# Reading a helical minibinder against a YbaK/aminoacyl-tRNA synthetase-associated domain

The target is a bacterial YbaK/aminoacyl-tRNA synthetase-associated domain-containing protein, from a family known for enzymes that remove wrongly attached amino acids from tRNA. The site poses a two-part chemical problem. At its centre is a greasy surface built from the target's F44, F63, A64, F67, C75, A76 and V77. Around it lie charged residues: R40, R60, K150 and K151 are positive, while E21 and E23 are negative. A binder has to cover the grease and also satisfy the charges and exposed backbone at its rim.

Target sequence: MNNELELKIDLEVIDLPVMAEGEYDEIARVLDVPIEAVVRVTLFRCNGGFLAMITSANRRLNFAATFSKTKLQWCAVPNEEEMRELGTVDGTNPFFLATNQRVQMIIDAKLLEQKNIVVLLGDHRAIKTTLNHFMVGTMPKVQGGISLPKKFD

The binder is a 68-residue minibinder whose two helices both face the target.

Starting binder: MSKSERSKRIRRQIKAILNFLFRAYFILRNSGDKSEEKKELMQEIGEMLNDIWEEYEDSKDARRKEEQ

Predicted complex (target, then binder):
Amino acid sequence: MNNELELKIDLEVIDLPVMAEGEYDEIARVLDVPIEAVVRVTLFRCNGGFLAMITSANRRLNFAATFSKTKLQWCAVPNEEEMRELGTVDGTNPFFLATNQRVQMIIDAKLLEQKNIVVLLGDHRAIKTTLNHFMVGTMPKVQGGISLPKKFD
Amino acid sequence: MSKSERSKRIRRQIKAILNFLFRAYFILRNSGDKSEEKKELMQEIGEMLNDIWEEYEDSKDARRKEEQ
């Protein structure tokens, strides 16, 4: 069951400085967590609705591997209308996205190496939580090989 | 053209390139062709998608900072 913060779980919501918004390295620094533990959510339009990819913020996406593992027939960048229909502005809050049956959620197996993670809630807010709590709240499908190390340049 | 409007145009162009590459990837995958040329093209498109997606994400961050 996805609980957006308030919930039956003893979670701490953290207000982020304005300067840290959108900067994963700065979020990691302010919150004193490794960058690998900062969660990035990436949303795509696809057959049947949407796909949300959940990866460590310091890794880039591996699209070919993702397409081979998810049985997608097509993929596109969501437009503003599609985002409004979901009720999301930027597609970053996985607890919210998990409440929508049209959103498929996959999580990169590499992220499972982290016991504690930081999840962005949008609107300058984040939450430090355990990976276990995150998995229970969002129920994503685990997929190996959907991310790559950052390129060297 | 204002800096804000140029940024919007660039993001729109990157988005169009991404959607073109997504479309090309799936057309090739579904073609039934087993040639090495097809395999090489799909690999190249996949690598372009990986790199261009990062540019797209970066352009969204720069846009948001300019508007603040």

In the starting model, binder helix 1 lays K15, L18, N19, F22, Y25 and F26 along the greasy surface, and R29 hydrogen-bonds to target backbone. Helix 2 adds L49 and W53 against the grease, N50 on the backbone of F63, and the acids D51 and E54 facing the target's basic residues. Structures and outcomes alike are computed, not measured: each verdict on binding is a prediction read from a modelled interface. Each variant below is compared with the current lead, the best design so far.

1. The first variant carries the mutation W53L. W53 sits mid-helix 2, where its large ring lies against the target's T42, F44, L61, F63 and V77. The W53L form of the binder is predicted to grip the target less tightly, so the starting design remains the current lead. L53 keeps only F44, and F22 and Y25 of the binder both lose their contact with F67. The likely reason is size: leucine is too small to cover what the tryptophan covered.

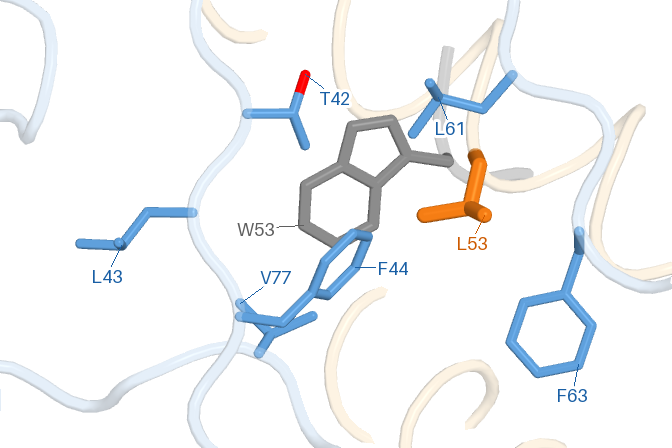
Close-up of W53L, with the old side chain in gray, the new one in orange and target residues including F44, L61 and F63 in blue. Only one of the repeated predictions is pictured each time, with dashes for its possible hydrogen bonds; the description keeps to bonds found in a majority of the models.

2. The next variant is R64A, near the end of helix 2. R64 only grazes the target's E21 and G22. Predicted affinity annotation (R64A): about level with the current lead, which stays in place. A64 reaches nothing steadily, and the salt bridge between the binder's D51 and the target's R60 also drops out of the model. Since the arginine had so loose a hold, there was probably little to lose by trimming it.

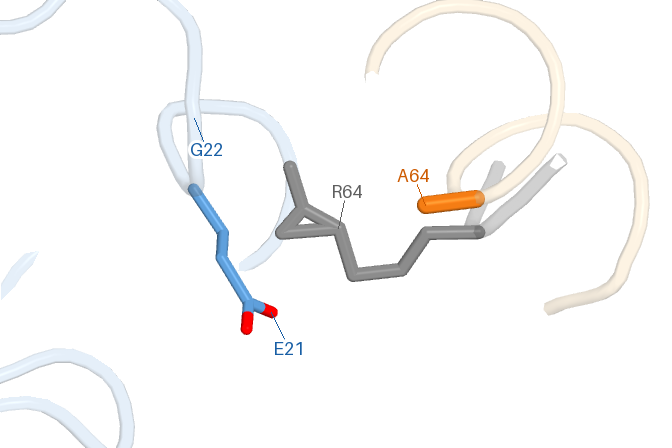
Close-up of R64A beside E21 and G22 of the target.

3. Q68N changes the binder's last residue, in the loop after helix 2. Q68 has a faint contact with the target's V18. Put simply, Q68N is expected to make this binder stick to the target about as before, and the lead is unchanged. N68 has no steady contact. The two side chains are both polar and uncharged, differing mainly in length, so a small effect at this loose end is unsurprising.

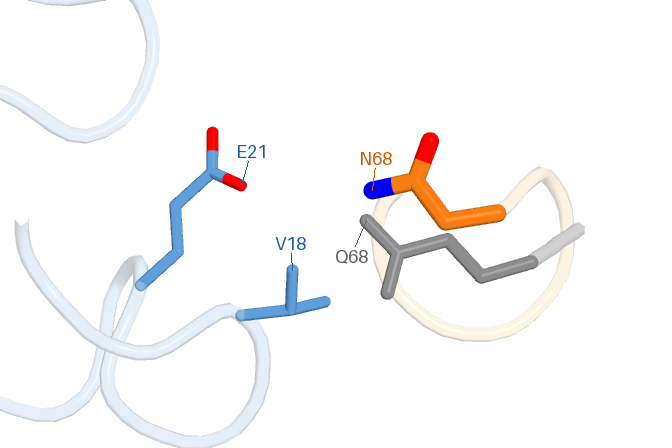
Close-up of Q68N near V18 and E21 of the target.

4. This variant combines G46P, W53H and S59Y, all in helix 2. G46 and S59 have no steady target contact, while W53 covers T42, F44, L61, F63 and V77. The G46P, W53H, S59Y form of the binder is predicted to grip the target more tightly, and it becomes the current lead with all three mutations. P46 now rests on F63 and A64, H53 keeps F44, L61 and F63, and Y59 still touches nothing steadily. Elsewhere L49 reaches F67 and K15 hydrogen-bonds to the backbone of P78, although N19, Y25 and F26 each give up a contact. The new nonpolar contact from P46 may help, but the three mutations came together and none can be credited alone.

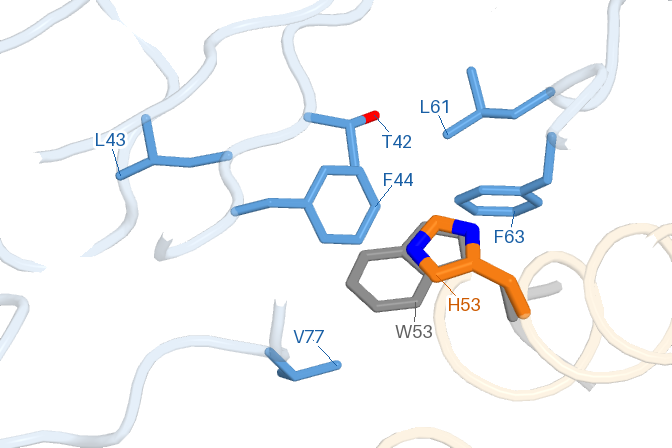
Close-up of W53H with F44, L61, F63 and neighbouring target residues.

5. N19D and F22P in helix 1 are joined by E57I in helix 2. N19 touches A76 and hydrogen-bonds to the backbone of V77; F22 fills the space among F44, F63, F67, C75 and A76; E57 brushes R40 and T42. Predicted affinity annotation (N19D, F22P, E57I): a large decline from the current lead, which is kept. D19 holds the same contacts as N19, and I57 only grazes R40. P22, however, is left with F67 and C75 alone, and R29 loses its hydrogen bond to the backbone of L72. Loss of the aromatic ring at 22 is a plausible cause, though the combination doesn't prove it.

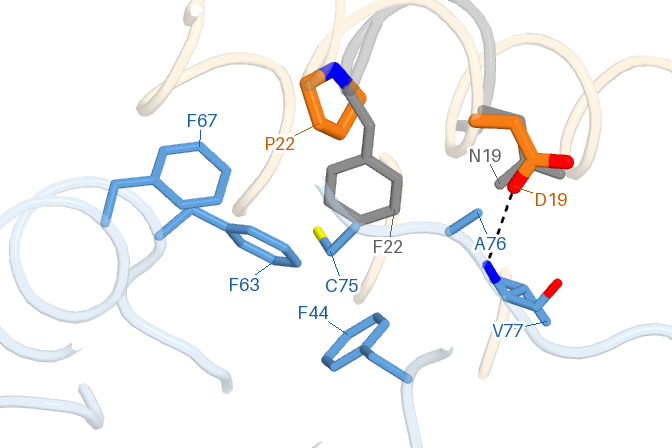
Close-up of F22P and N19D among target residues including F44, F63, F67, A76 and V77.

6. S4L places a greasy side chain near the start of helix 1, where S4 has no steady contact with the target. Put simply, S4L is predicted to make this binder stick to the target about as before, so the lead stands. L4 doesn't reach the target either. With no contact before or after, the mutation has no evident route to change the interface.

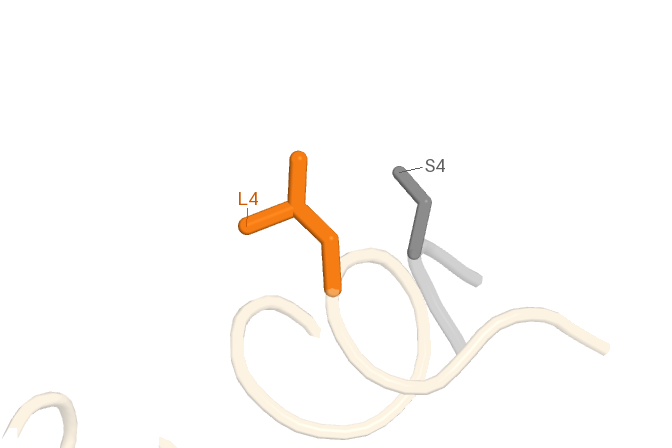
Close-up of S4L, with no target residue close enough to be drawn.

7. Q68N is tried again, now on the lead carrying P46, H53 and Y59. In this model Q68 has no steady contact. The Q68N form of the binder is predicted to grip the target about as tightly, and the lead is retained. N68 merely grazes M19, and so slight a touch probably contributes little.

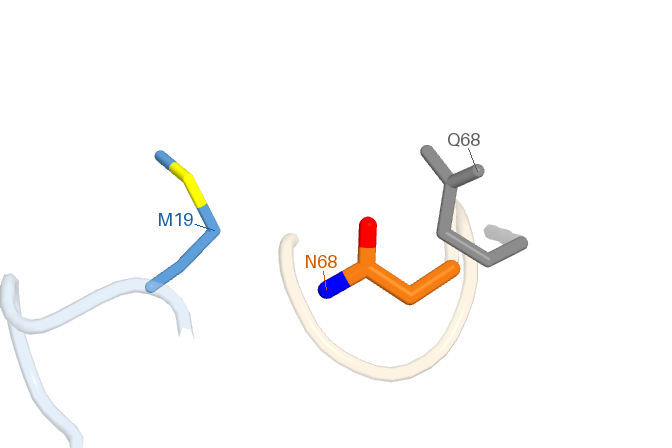
Close-up of Q68N near M19 of the target.

8. Q43I swaps a polar side chain for a greasy one in the early part of helix 2. Q43 touches no target residue steadily. Predicted affinity annotation (Q43I): no real departure from the current lead, which continues. I43 is equally out of contact, so its added greasiness has no target surface to work on.

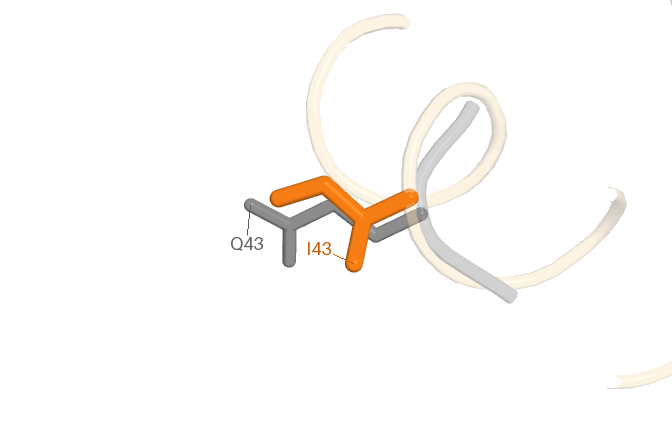
Close-up of Q43I, with no target residue close enough to be drawn.

9. E37K reverses a charge at the beginning of helix 2, again at a position without steady target contact. Put simply, E37K is expected to make this binder stick to the target about as before; the lead doesn't change. K37 remains out of contact. A charge swap this far from the target's charged residues probably has little to act on.

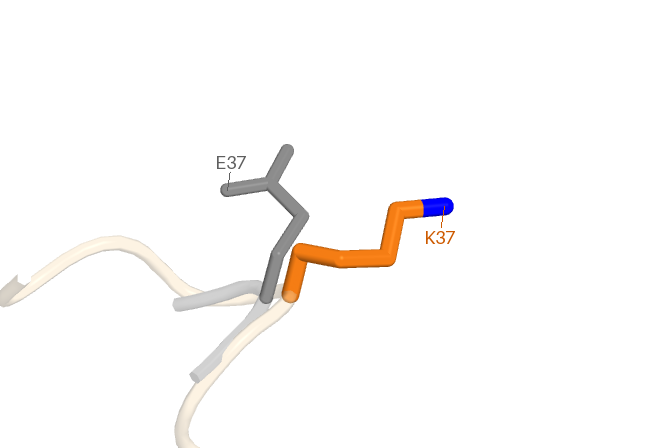
Close-up of E37K, with no target residue close enough to be drawn.

10. Three mutations come together here: F22P in helix 1, with P46G and D51Q in helix 2. F22 contacts F44, F63, F67, C75 and A76; P46 rests on F63 and A64; D51 forms salt bridges with R60 and K151. The F22P, P46G, D51Q form of the binder is predicted to grip the target far less tightly, and the lead is kept. P22 retains only F67 and C75, G46 has just a weak touch on F63 and A64, and Q51 grazes K151. Greasy contact and charge pairing are both reduced, which fits the decline, but the shares can't be separated.

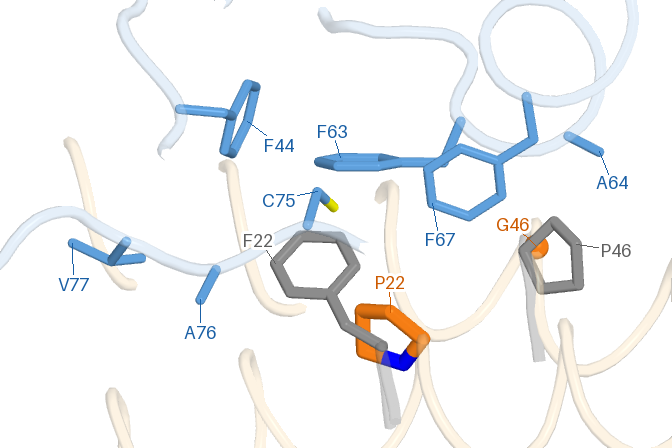
Close-up of F22P and P46G near target residues including F44, F63, A64 and F67.

11. Y56K, D58A and K65M all fall in the second half of helix 2. Y56 lies against V77, D58 only grazes K150, and K65 has no steady contact. Predicted affinity annotation (Y56K, D58A, K65M): roughly level with the current lead, which is not replaced. K56 and A58 have no steady contact, while M65 brushes M19. F26 gains C75, but H53 loses F44, E54 loses K150, and the binder's D61 now sits near the like-charged E23. The contacts don't show why these losses cost so little; effects may cancel.

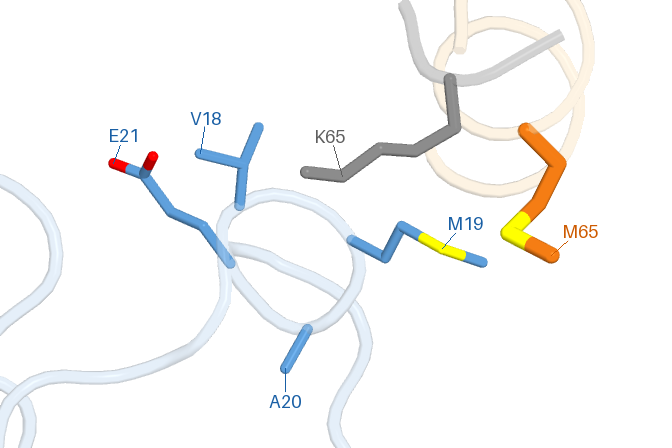
Close-up of K65M near V18, M19, A20 and E21 of the target.

12. R64A returns on the current lead, where R64 lightly touches only G22. Put simply, R64A is predicted to make this binder stick to the target about as before, and R64 stays in the lead. A64 has no steady contact. As with the earlier R64A variant, removing a long charged side chain with so weak a hold appears to matter little.

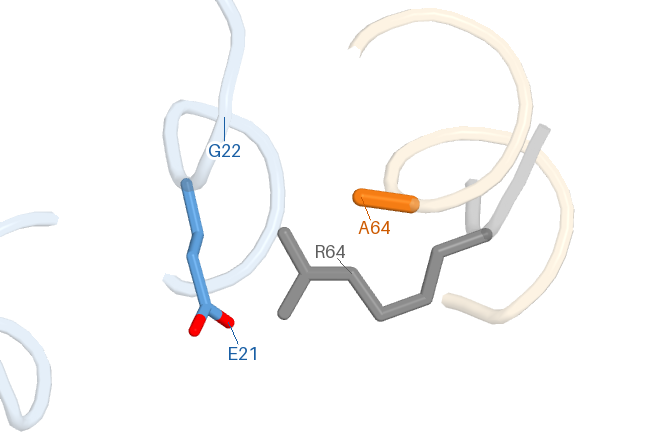
Close-up of R64A beside E21 and G22 of the target.

13. R29K in helix 1 is combined with N50L and K65Q in helix 2. R29 hydrogen-bonds to the backbone of F67 and L72, N50 does so to the backbone of F63, and K65 has no steady contact. The R29K, N50L, K65Q form of the binder is predicted to grip the target less tightly, so the lead remains. K29 only grazes F67 and L72, and L50 lies against R60 and L61. Q65 gains a hydrogen bond to E23, while E54 loses its packing on K150. Weaker polar pairing with the backbone is a reasonable explanation, but the blame can't be divided between 29 and 50.

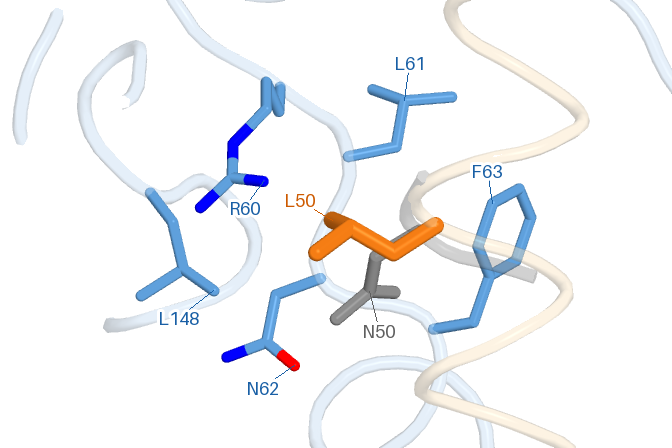
Close-up of N50L with R60, L61, N62, F63 and L148 of the target.

14. E55F replaces an acid in helix 2 with an aromatic residue. E55 has no steady contact with the target. Predicted affinity annotation (E55F): an improvement over the current lead, so F55 is carried forward alongside P46, H53 and Y59. F55 itself still has no steady contact. Around it, E54 exchanges salt bridges with R40 and K150 for one with R60 and a hydrogen bond to the backbone of K151, D58 pairs with K150, and K15 loses its bond to the backbone of P78. The mutation acted alone, so the gain belongs to it, but these mixed contact changes don't clearly explain why.

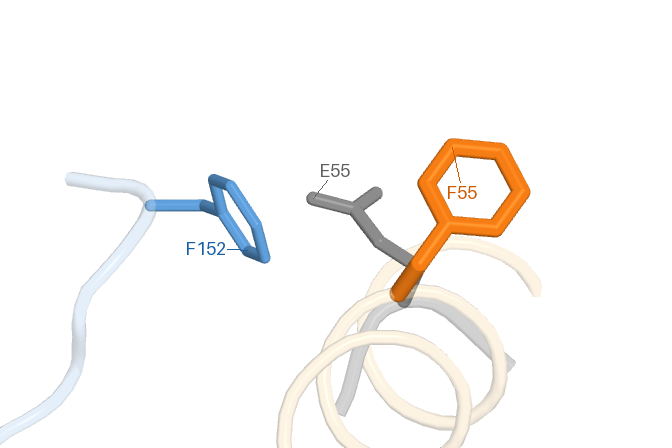
Close-up of E55F with F152 of the target.

15. N50F tests position 50 by itself. N50 touches N62 and hydrogen-bonds to the backbone of F63. Put simply, N50F is predicted to make this binder stick to the target far less tightly; N50 is kept. F50 lies against R60 and K151 and no longer bonds to that backbone. P46 loses F63 and D51 loses its packing on K151, while E54 trades its R60 salt bridge for ones with R40 and K150. The likely problem is polarity: a greasy ring can't replace the asparagine's hydrogen bond.

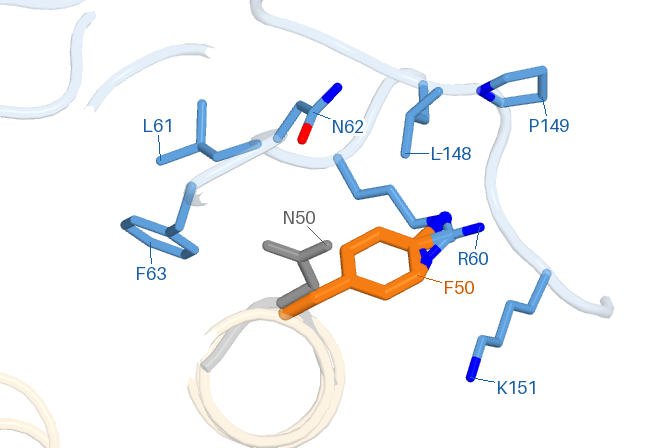
Close-up of N50F near target residues including R60, N62, F63 and K151.

16. F22W enlarges the aromatic side chain in helix 1 that sits among F44, F63, F67, C75 and A76. The F22W form of the binder is predicted to grip the target less tightly, and the lead keeps F22. W22 holds every one of those contacts and adds V77, yet L18 loses V77. E54 also gains a salt bridge with K150. More contact is evidently not enough here; the larger ring may crowd its neighbours.

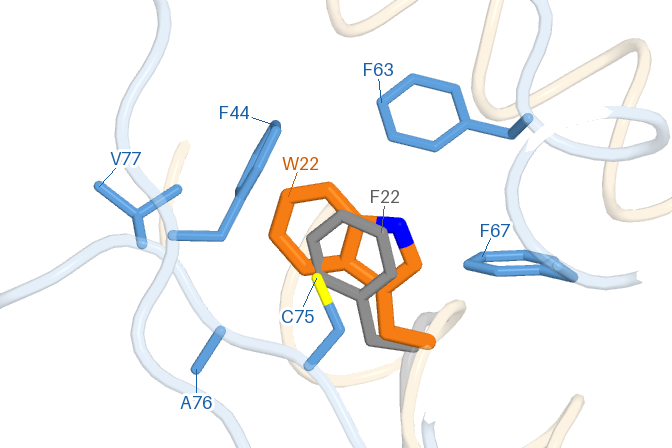
Close-up of F22W among F44, F63, F67, C75, A76 and V77 of the target.

17. I27T in helix 1 is paired with R64A and E66L in helix 2. I27 and E66 lack steady target contact, and R64 grazes E21 and G22. Predicted affinity annotation (I27T, R64A, E66L): little or no departure from the current lead, which stays. None of the three new side chains makes steady contact, so the interface offers little reason for a change.

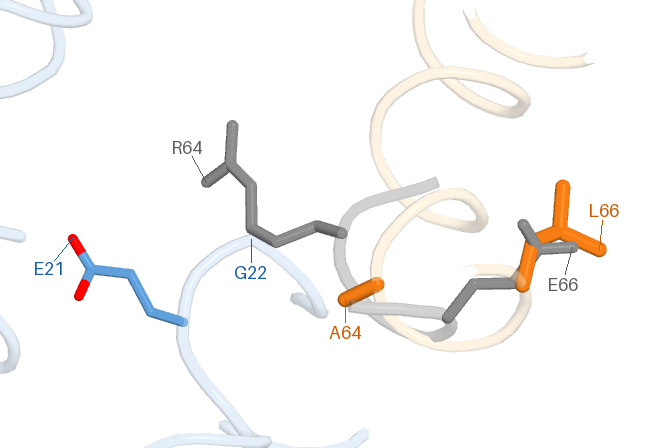
Close-up of R64A and E66L near E21 and G22 of the target.

18. Q68N is now tested on the lead with F55, where Q68 rests on M19. Put simply, Q68N is expected to make this binder stick to the target about as before, and Q68 is retained. N68 hydrogen-bonds to E23, and R64 gains packing on E21 and a hydrogen bond to its backbone. Against that, D51 loses its packing on K151 and Y56 loses V77. The gains and losses may offset each other.

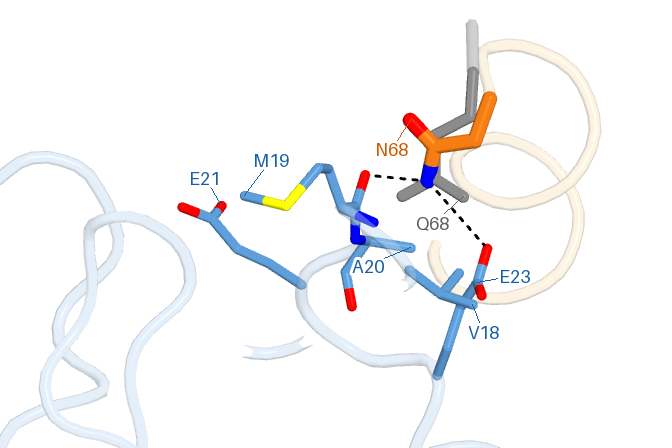
Close-up of Q68N near M19, E21, E23 and neighbouring target residues.

19. R64A is also tried alone on this lead, with R64 again only grazing E21 and G22. The R64A form of the binder is predicted to grip the target about as tightly, so R64 remains. A64 keeps a faint touch on E21. The arginine's charge seems to earn little from so loose a contact.

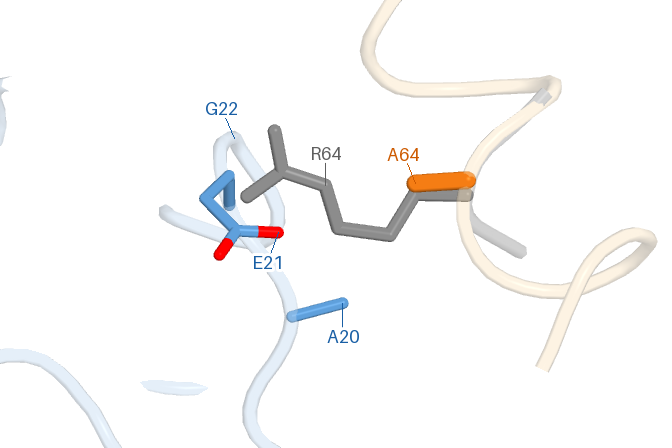
Close-up of R64A near A20, E21 and G22 of the target.

The overall best is therefore the lead from variant 14, which differs from the starting design by G46P, W53H, E55F and S59Y and is predicted to bind better than it.

Best design: MSKSERSKRIRRQIKAILNFLFRAYFILRNSGDKSEEKKELMQEIPEMLNDIHEFYEDYKDARRKEEQ

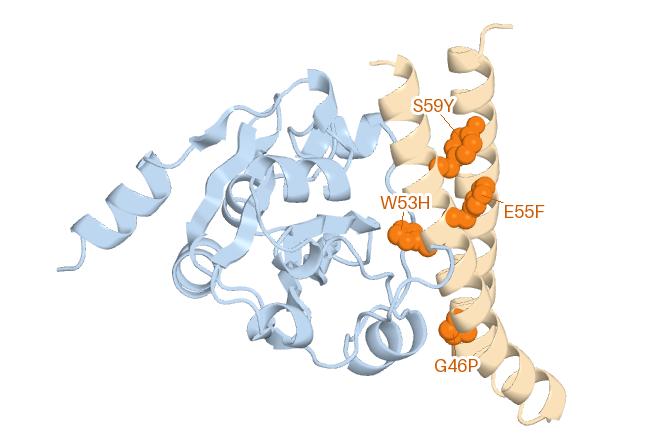
The whole complex, with the target in pale blue, the binder in pale orange and the side chains that differ from the start shown as orange spheres.

## What this target wants from a binder

The predictions favor a snug aromatic side chain at the greasy centre. At binder position 22, phenylalanine is preferred: tryptophan alone is predicted to be worse, and proline appears in two much weaker combinations. Position 53 needs more than leucine can offer. Histidine works there within a successful combination, but whether it beats tryptophan by itself is untested. Proline at 46 looks useful against F63 and A64, with the same caution about combined mutations.

At the rim, position 50 wants a polar side chain that can hydrogen-bond to the backbone of F63. Phenylalanine there is strongly disfavored, and leucine belongs to a weaker combination. R29 has a similar backbone role, though its importance was never isolated. Acids at 51 and 54 suit the basic surface of R40, R60, K150 and K151, and are sensible to keep, although no variant tests either alone.

Phenylalanine at 55 is favored for reasons the contacts leave open. Positions 64 and 68 tolerate the substitutions tried, as do 4, 37 and 43, which lie out of contact, so they offer little leverage. The main things to avoid are shrinking or overfilling the aromatic centre, and trading a backbone hydrogen bond for grease.